# Reading a nanobody's grip on a bacterial nucleotidyltransferase domain

The surface in question is mostly one long helix, greasy and aromatic along its middle and dotted with acidic side chains. A loop and a strand beside it add more acid. It belongs to a nucleotidyltransferase domain-containing protein from Mucilaginibacter, and the binder covering it is a nanobody, a single antibody domain that makes contact largely through three loops, CDR1 to CDR3.

No lab measurement appears here: structures, contacts and effects on binding are all computed, the last from how a structure prediction model scores each interface.

Target sequence: MDAIVADNLEEIKLLMQKHGVVKASLFGSAAKDTMTAESDVDFLVNFDSGLSIAEYGDNYFELIYALENLLQREVEIIAEKTLSNPYLIESINNSKVSLL

Starting binder sequence: QVQLVESGGGLVQAGGSLRLSCAASGNLSSLRVVGWYRQTPGSQRELVATINIYGGGDAGNTNYVDSVKGRFTISGDNAKNTVYLQMSSLKPEDTAVYYCNLLDLDFDTGYQNRYWGQGTQVTVSS

Modelled complex:
């Protein structure tokens, strides 16, 4: 786990919980400790199933911007329930680290 | 592919107003966020304002950083796929290159796609 995530882990958890995330994992270069200065930080998340579509959209995009502000780099969030690509699923499972 | 074209930048005196436009073209998904960022030389890009856009043409919530609340207004014209940043009561510290950013959620793959404009210069003279 890259230091940018480890050093901010408690704030990351609080932001995720505030925005309706019930499960989260880190994956990609930040999880594999292979980040460069231009690397995104990649999270796999599950949102509360009770959210309306407007709440889901608001929470999804507000969480991205809050995490980008915290981490000072681009953040990608993938909602686990929308995954269908088997190659992406395999890649994520090979690197993911549970956060929440 | 999505393309973003910013316009409306320029030179203005302190206390003045400018309206920035960000026109999006291409294949857009039903959930997206348009944001305005600004950057001065030697600094990181700073988020300024966002507007959430839902399928069916609904415009959703707006958000602003504290330094621009009450002075800047983000709005959208979903029929034109265009987002505006109305900037009022401009200060010299608002001088920056302003970038339009589109975050586009692809429900089929679960990926987000991010697109940037090339930027428009805003210069506020005292």
């Amino acid at each position: 786990m890259d230091a940018i995530v480890a050093d901010n882990l408690e704030e990351i958890k609080l932001l995720m919980q505030k925005h309706g995330v019930v499960k989260a994992s880190l994956f990609g270069s930040a999880a594999k400790d292979t980040m460069t200065a231009e690397s995104d930080v990649d999270f796999l998340v599950n949102f509360d199933s009770g959210l309306s579509i407007a709440e889901y959209g608001d929470n999804y995009f507000e969480l991205i911007y809050a995490l980008e502000n915290l981490l000072q780099r681009e953040v990608e969030i993938i909602a686990e329930k929308t995954l269908s690509n088997p190659y992406l699923i395999e890649s994520i499972n090979n690197s993911k680290v549970s956060l929440l | 592919q999505v393309q973003l074209v910013e316009s409306g930048g320029g030179l203005v005196q302190a206390g003045g107003s400018l309206r920035l436009s960000c026109a999006a073209s291409g294949n857009l998904s039903s959930l997206r966020v348009v944001g305005w960022y600004r950057q001065t030389p030697g600094s990181q890009r700073e988020l300024v304002a966002t507007i959430n856009i839902y399928g069916g043409g609904d415009a959703g919530n707006t958000n602003y950083v504290d330094s621009v609340k009450g002075r800047f207004t983000i709005s959208g014209d979903n029929a034109k796929n265009t987002v505006y940043l109305q900037m009022s009561s401009l200060k010299p510290e608002d001088t920056a290159v302003y970038y339009c950013n589109l975050l586009d959620l692809d429900f089929d793959t679960g990926y987000q796609n991010r697109y940037w404009g090339q930027g428009t210069q805003v210069t506020v003279s005292s």

Residues are numbered straight along each chain. On the target's helix, Tyr56, Tyr60, Phe61 and Tyr65 form the aromatic strip, with Asp58 and Glu68 among them; Glu74 and Glu76 lie beyond. The starting binder lays Leu31, Val33, Leu103 and Leu105 on the strip, and its Arg114 forms salt bridges with Glu68 and Glu74. Each design below changes the current lead, which at first is this starting binder.

## 1. Tyr54 to Met

Kindly let me know what you would expect Tyr54 to Met to do to the strength of binding, if anything. Tyr54, in the binder's CDR2, packs against the target's Ala54 and hydrogen-bonds to its Asp58.

Prediction: probably weaken it. The model can't place Met54 with confidence. Methionine is greasy but can't replace tyrosine's hydrogen bond to Asp58, which likely explains the loss. The current lead keeps Tyr54.

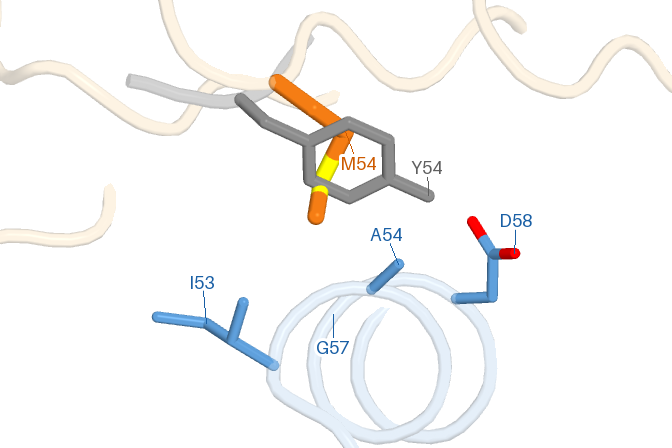
Tyr54 to Met, with the old side chain in gray, the new one in orange and target residues Ile53, Ala54, Gly57 and Asp58 in blue, the variant laid onto the earlier design's pose. In every panel, a dashed line is a polar contact in that particular model; the description keeps to bonds found in a majority of the models.

## 2. Phe107 to Lys

Does swapping Phe107 to Lys sacrifice binding strength? Phe107 sits in CDR3 and packs on the target's Tyr56.

Prediction: no, strength is roughly preserved. Lys107 has no dependable position in the model, so the contacts don't explain the tie. Perhaps a positive charge near an acidic surface makes up for the lost aromatic packing. A tie doesn't displace the current lead, so Phe107 stays.

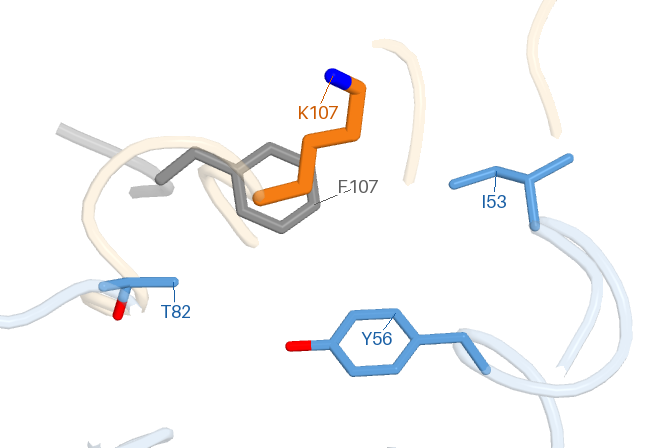
Phe107 to Lys, with target residues Ile53, Tyr56 and Thr82.

## 3. Thr109 to Ser with Gln112 to Leu

Would ordering Thr109 to Ser together with Gln112 to Leu give me a better binder than I have now? Both residues are in CDR3. Thr109 only grazes the target's Thr82 and Leu83. The side chain of Gln112 hydrogen-bonds to the backbone of Val75 and packs on Glu76.

Prediction: yes, a better binder. Ser109 now makes a hydrogen bond to Thr82 through its own backbone, and Leu112 packs on Tyr60. Arg114 adds a salt bridge with Glu76, while Leu31 loses its packing on Phe61. Leucine probably suits an aromatic neighbor better than glutamine does, but the swaps came together, so neither can claim the gain. Both are carried forward.

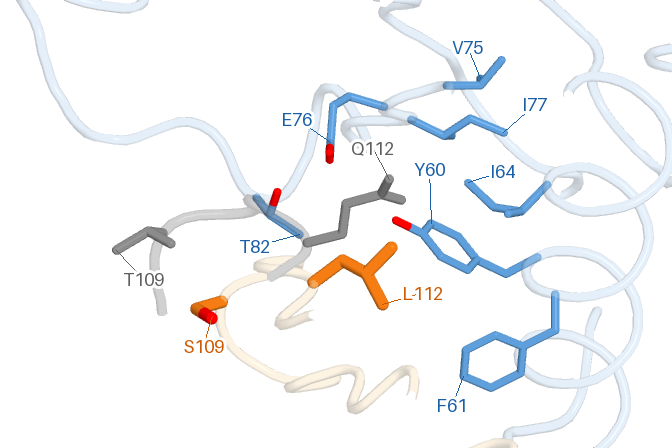
Thr109 to Ser and Gln112 to Leu, with target residues Tyr60, Phe61, Ile64, Val75, Glu76, Ile77 and Thr82.

## 4. Ser29 to Tyr

Could Ser29 to Tyr give the binder a tighter hold on the target? Ser29 lies in CDR1 and has no lasting contact with the target.

Prediction: yes, a tighter hold. Tyr29 makes no lasting contact either. The one recorded change is nearby, where Leu31 packs on Phe61 again. The larger side chain may help steady the loop, though the contacts alone can't show that. Tyr29 joins the current lead.

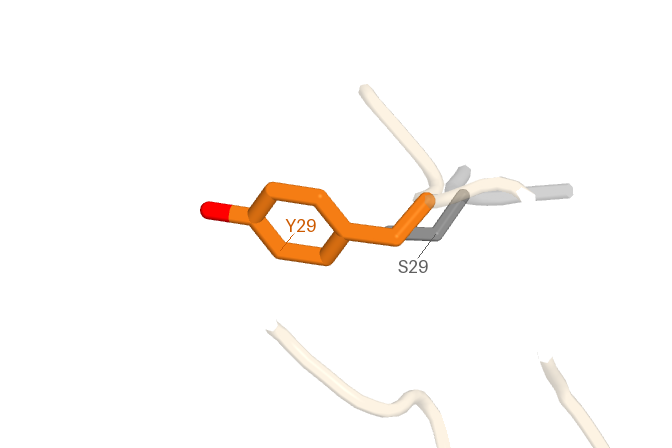
Ser29 to Tyr, with no target residue close enough to be drawn.

## 5. Tyr111 to Phe with Arg114 to Phe

Kindly let me know what you would expect Tyr111 to Phe plus Arg114 to Phe to do to the strength of binding, if anything. Both positions are in CDR3. Tyr111 lightly touches the target's Ile78 and Leu88. Arg114 forms salt bridges with Glu68 and Glu74, packs on Glu74, and hydrogen-bonds through its side chain to the backbone of Val75.

Prediction: probably weaken it, and by a lot. Neither phenylalanine gets a placement the model trusts. Losing a positive charge among acidic residues is a likely cause, but this pair can't separate the two swaps. The current lead is unchanged.

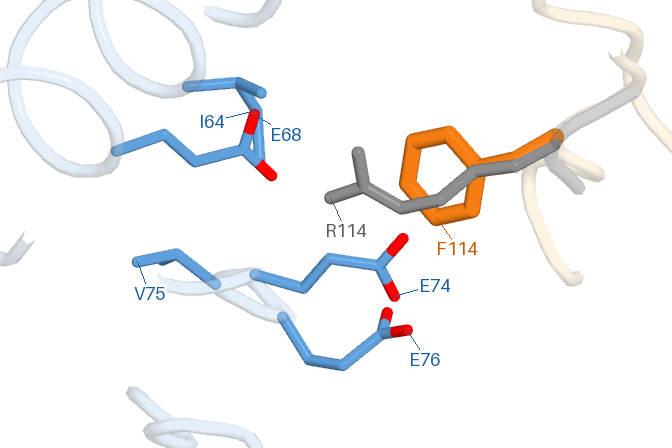
The Arg114 to Phe part of the pair, laid onto the earlier design's pose, with target residues Ile64, Glu68, Glu74, Val75 and Glu76.

## 6. Leu103 to Phe

Does Leu103 to Phe sacrifice binding strength? Leu103, in CDR3, packs on the target's Phe61 and Tyr65.

Prediction: yes, strength is sacrificed. Phe103 packs on Gly57 and Phe61 instead, giving up Tyr65, and the whole binder sits differently on the target. The bulkier ring probably doesn't fit where leucine did. Leu103 stays.

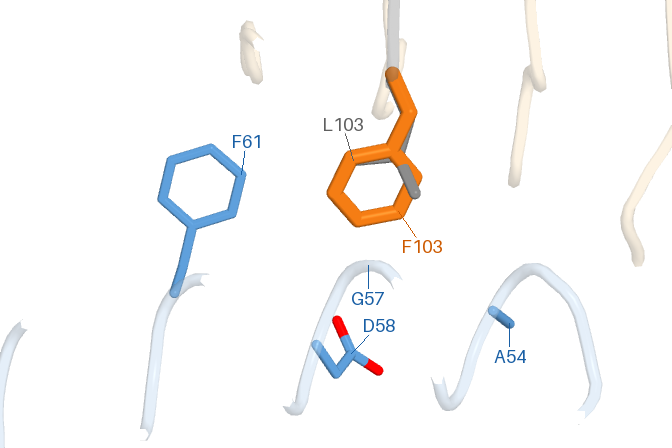
Leu103 to Phe, the old binder laid onto the new pose, with target residues Ala54, Gly57, Asp58 and Phe61.

## 7. Arg114 to Trp

Would ordering Arg114 to Trp give me a better binder than I have now? The arginine here is the one bridging to Glu68 and Glu74 and bonding to the backbone of Val75.

Prediction: no, a much worse binder. Trp114 finds no reliable position. Tryptophan is large and can hydrogen-bond, but it has no positive charge to offer the acidic residues, which is probably what counts. Arg114 stays.

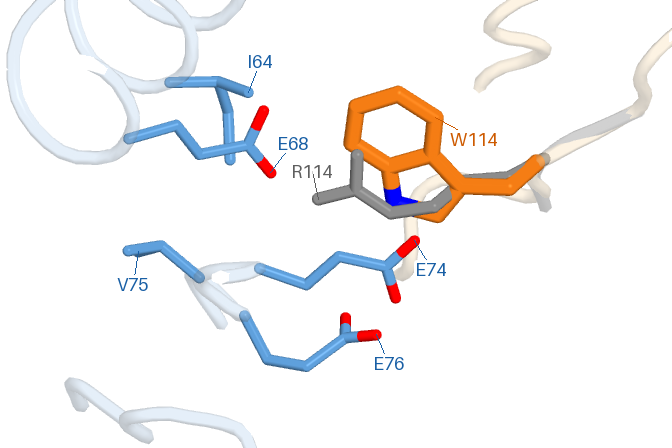
Arg114 to Trp, laid onto the earlier design's pose, with target residues Ile64, Glu68, Glu74, Val75 and Glu76.

## 8. Tyr111 to Glu

Could Tyr111 to Glu give the binder a tighter hold? Tyr111 has only its light touch on Ile78 and Leu88 to lose.

Prediction: no, a looser hold. Glu111 keeps no lasting contact with the target. A negative charge is likely a poor match for two greasy side chains. Tyr111 stays.

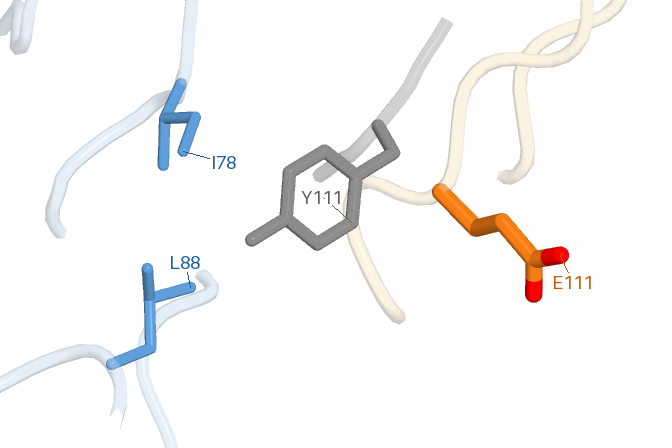
Tyr111 to Glu, with target residues Ile78 and Leu88.

## 9. Arg32 to Met

Kindly let me know what you would expect Arg32 to Met to do to the strength of binding, if anything. Arg32 is in CDR1, where it just brushes the target's Phe61.

Prediction: probably weaken it. Met32 makes no lasting contact. Leu112 picks up packing on Phe61, but Leu31 loses its packing on Ile53. Giving up a positive charge near an acidic surface may also cost something. Arg32 stays.

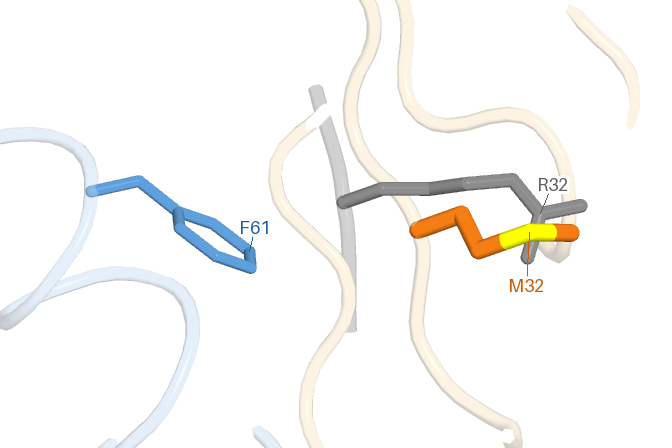
Arg32 to Met, with target residue Phe61.

## 10. Arg32 to Ile

Does Arg32 to Ile sacrifice binding strength? This is the same arginine, with the same faint contact to Phe61.

Prediction: yes, strength is sacrificed. Ile32 brushes Phe61 much as arginine did, so that contact isn't the difference. Leu31 again loses its packing on Ile53, and again a positive charge is gone; either may matter. Arg32 stays.

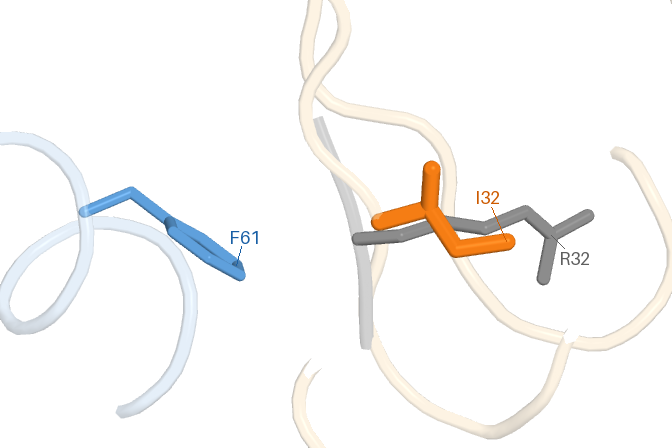
Arg32 to Ile, with target residue Phe61.

## 11. Arg114 to Ser

Would ordering Arg114 to Ser give me a better binder than I have now? Serine is small and polar, and would stand in for the arginine that bridges to Glu68 and Glu74.

Prediction: no, a much worse binder. The model has no firm placement for Ser114. Serine avoids any problem of bulk, yet it has neither the charge nor the length of arginine, and that is the likely reason. Arg114 stays.

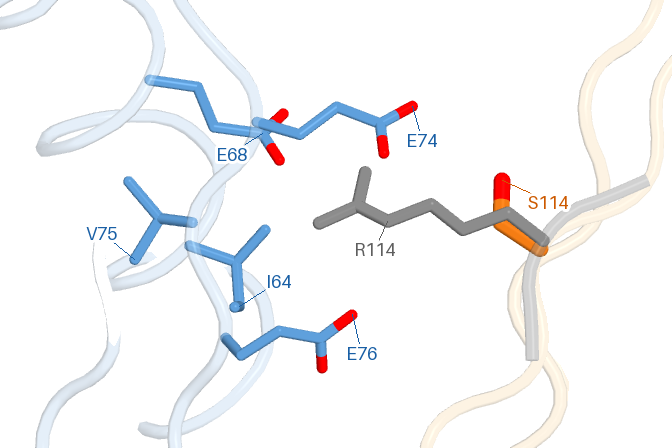
Arg114 to Ser, laid onto the earlier design's pose, with target residues Ile64, Glu68, Glu74, Val75 and Glu76.

## 12. Leu112 to Trp

Could Leu112 to Trp give the binder a tighter hold? In the current lead, Leu112 packs on the target's Tyr60 and Ile64.

Prediction: no, a far looser hold. Trp112 can't be positioned with confidence. It is greasy enough for these neighbors, so size is the likelier problem. Leu112 stays.

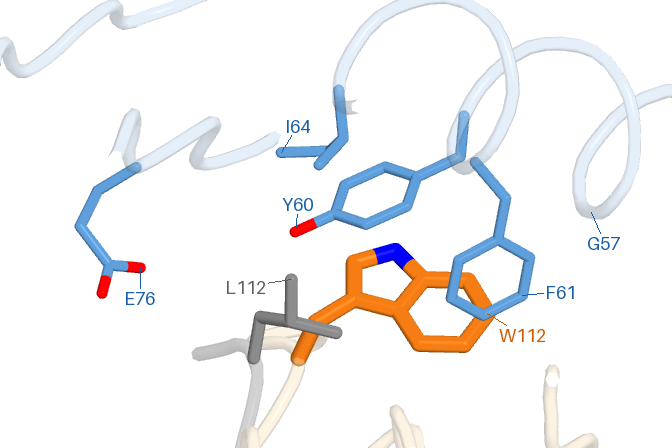
Leu112 to Trp, laid onto the earlier design's pose, with target residues Gly57, Tyr60, Phe61, Ile64 and Glu76.

## 13. Ser109 to Asn

Kindly let me know what you would expect Ser109 to Asn to do to the strength of binding, if anything. Ser109 sits lightly against the target's Thr82.

Prediction: probably weaken it, and severely. Where Asn109 would go is unclear in the model. So slight a contact doesn't account for so large a drop, though asparagine's extra bulk may be unwelcome here. Ser109 stays.

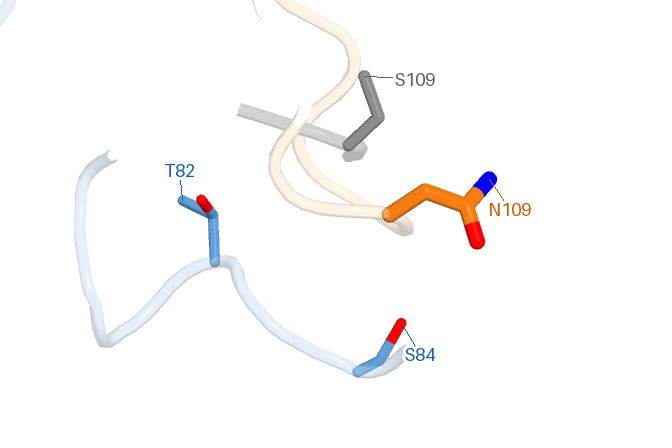
Ser109 to Asn, with target residues Thr82 and Ser84.

## 14. Arg114 to Phe

Does Arg114 to Phe, this time on its own, sacrifice binding strength? Tyr111 is left alone, and only the arginine with its salt bridges and its bond to the Val75 backbone is replaced.

Prediction: yes, a great deal of strength is sacrificed. Phe114 again lacks a trustworthy placement. This swap alone is enough for a large predicted loss, most likely because the charge is gone; what Tyr111 to Phe added to the earlier pair remains unknown. Arg114 stays.

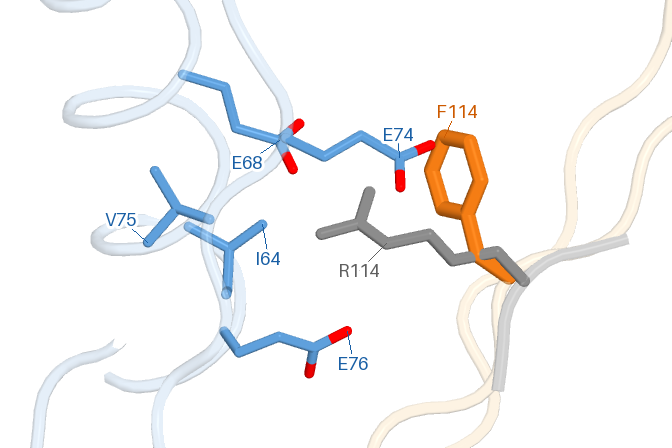
Arg114 to Phe alone, laid onto the earlier design's pose, with target residues Ile64, Glu68, Glu74, Val75 and Glu76.

## 15. Leu112 to Tyr

Would ordering Leu112 to Tyr give me a better binder than I have now? Leu112 packs on Tyr60 and Ile64, and tyrosine would bring a ring and a hydroxyl.

Prediction: no, a much worse binder. Tyr112 is another side chain the model can't settle. As with tryptophan, a large ring is probably too much for this spot. Leu112 stays.

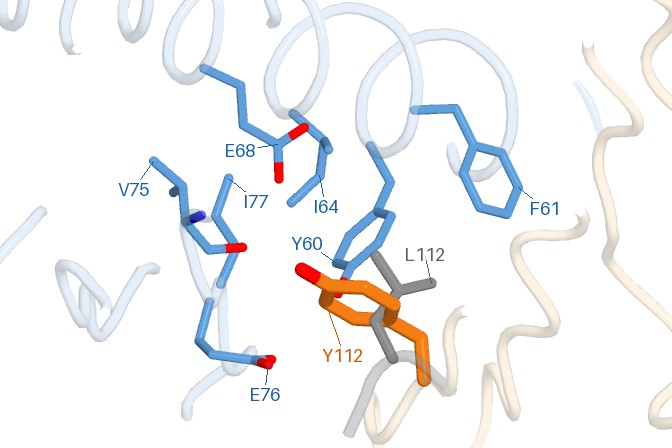
Leu112 to Tyr, laid onto the earlier design's pose, with target residues Tyr60, Phe61, Ile64, Glu68, Val75, Glu76 and Ile77.

## 16. Asn52 to Met

Could Asn52 to Met give the binder a tighter hold? Asn52, in CDR2, hydrogen-bonds to the target's Asp58.

Prediction: no, a looser hold. Met52 packs on Gly57, Asp58 and Phe61, but the hydrogen bond is gone and Leu31 loses its packing on Phe61. Greasy contact probably doesn't repay a lost polar partner for Asp58. Asn52 stays.

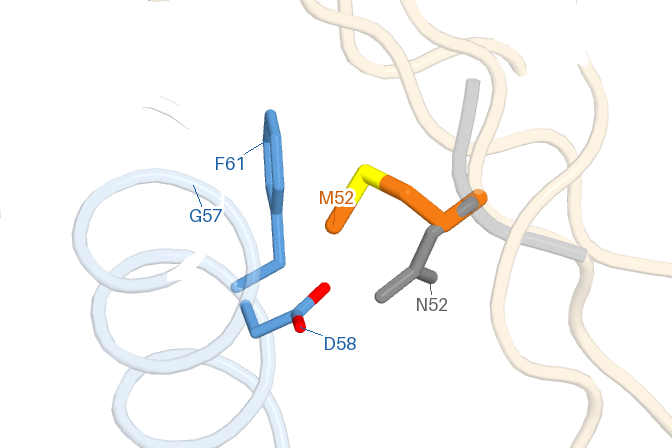
Asn52 to Met, with target residues Gly57, Asp58 and Phe61.

## 17. Val33 to Ala

Kindly let me know what you would expect Val33 to Ala to do to the strength of binding, if anything. Val33, in CDR1, packs on the target's Phe61 and Tyr65.

Prediction: probably strengthen it, and by a lot. Ala33 still packs on both aromatics. Elsewhere, Asn52, Asn61 and Asn63 all gain hydrogen bonds to the target's Glu62. The smaller side chain may let the binder settle so that these asparagines reach the acid. Ala33 joins the current lead.

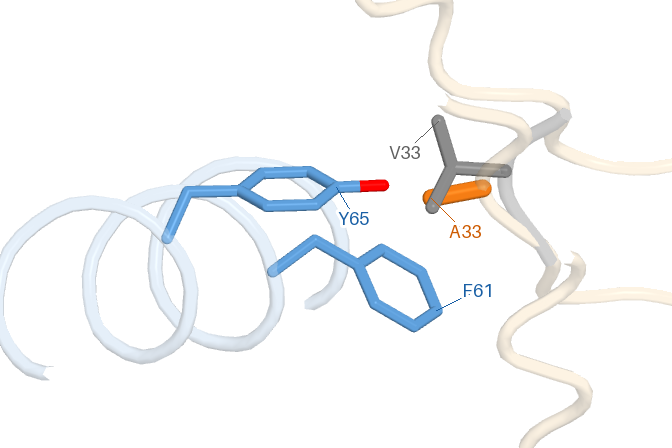
Val33 to Ala, with target residues Phe61 and Tyr65.

## 18. Val34 to Ile

Does Val34 to Ile sacrifice binding strength? Val34, next door in CDR1, lightly touches the target's Tyr65.

Prediction: no, strength is preserved. Ile34 makes the same light contact, and one greasy side chain for a slightly larger one seems to change little. With nothing gained, Val34 stays.

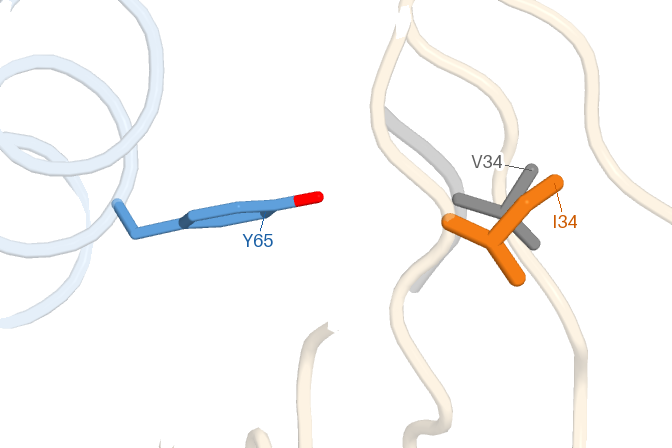
Val34 to Ile, with target residue Tyr65.

## The final lead

The best design overall carries four swaps: Ser29 to Tyr, Val33 to Ala, Thr109 to Ser and Gln112 to Leu. It is predicted to bind far better than the starting binder, and the model is confident of its interface.

Final binder sequence: QVQLVESGGGLVQAGGSLRLSCAASGNLYSLRAVGWYRQTPGSQRELVATINIYGGGDAGNTNYVDSVKGRFTISGDNAKNTVYLQMSSLKPEDTAVYYCNLLDLDFDSGYLNRYWGQGTQVTVSS

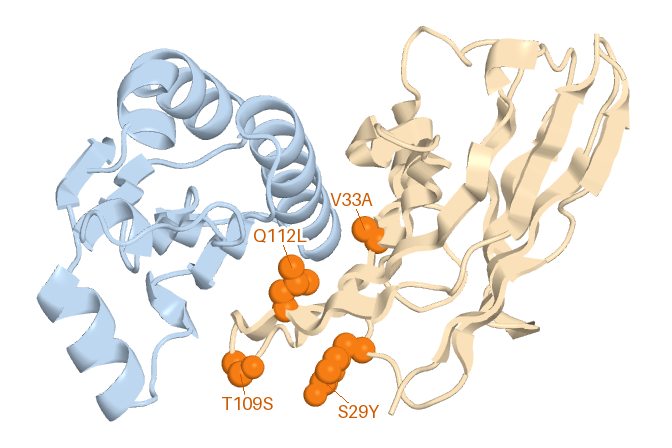
The whole final complex, with the target in pale blue, the binder in pale orange and the side chains that differ from the start as orange spheres.

## What this target wants from a binder

The predictions favor a binder that meets acid with charge or hydrogen bonds, and aromatics with greasy side chains of the right size.

Position 114 has the clearest rule. It wants arginine, which reaches Glu68 and Glu76 in the final lead; phenylalanine, tryptophan and serine are all predicted to cost a great deal. Arginine is also favored at 32 over methionine or isoleucine, though its own contact is faint. Around Asp58, keep the polar partners Tyr54 and Asn52, since methionine does worse at either position. Asn52 also joins Asn61 and Asn63 in bonding to Glu62.

Against the aromatic strip, size matters. Alanine beats valine at 33, and leucine beats phenylalanine at 103. At 112, leucine is favored well above tryptophan or tyrosine; its edge over glutamine is less certain, because that swap came with Thr109 to Ser. Leu31, Leu47 and Leu105 also pack here, but no swap tested them.

At 109, serine is strongly favored over asparagine, and only tentatively over threonine. Avoid glutamate at 111. Tyrosine at 29 helps for reasons the contacts leave open, while 107 tolerates lysine and 34 tolerates isoleucine with little predicted change.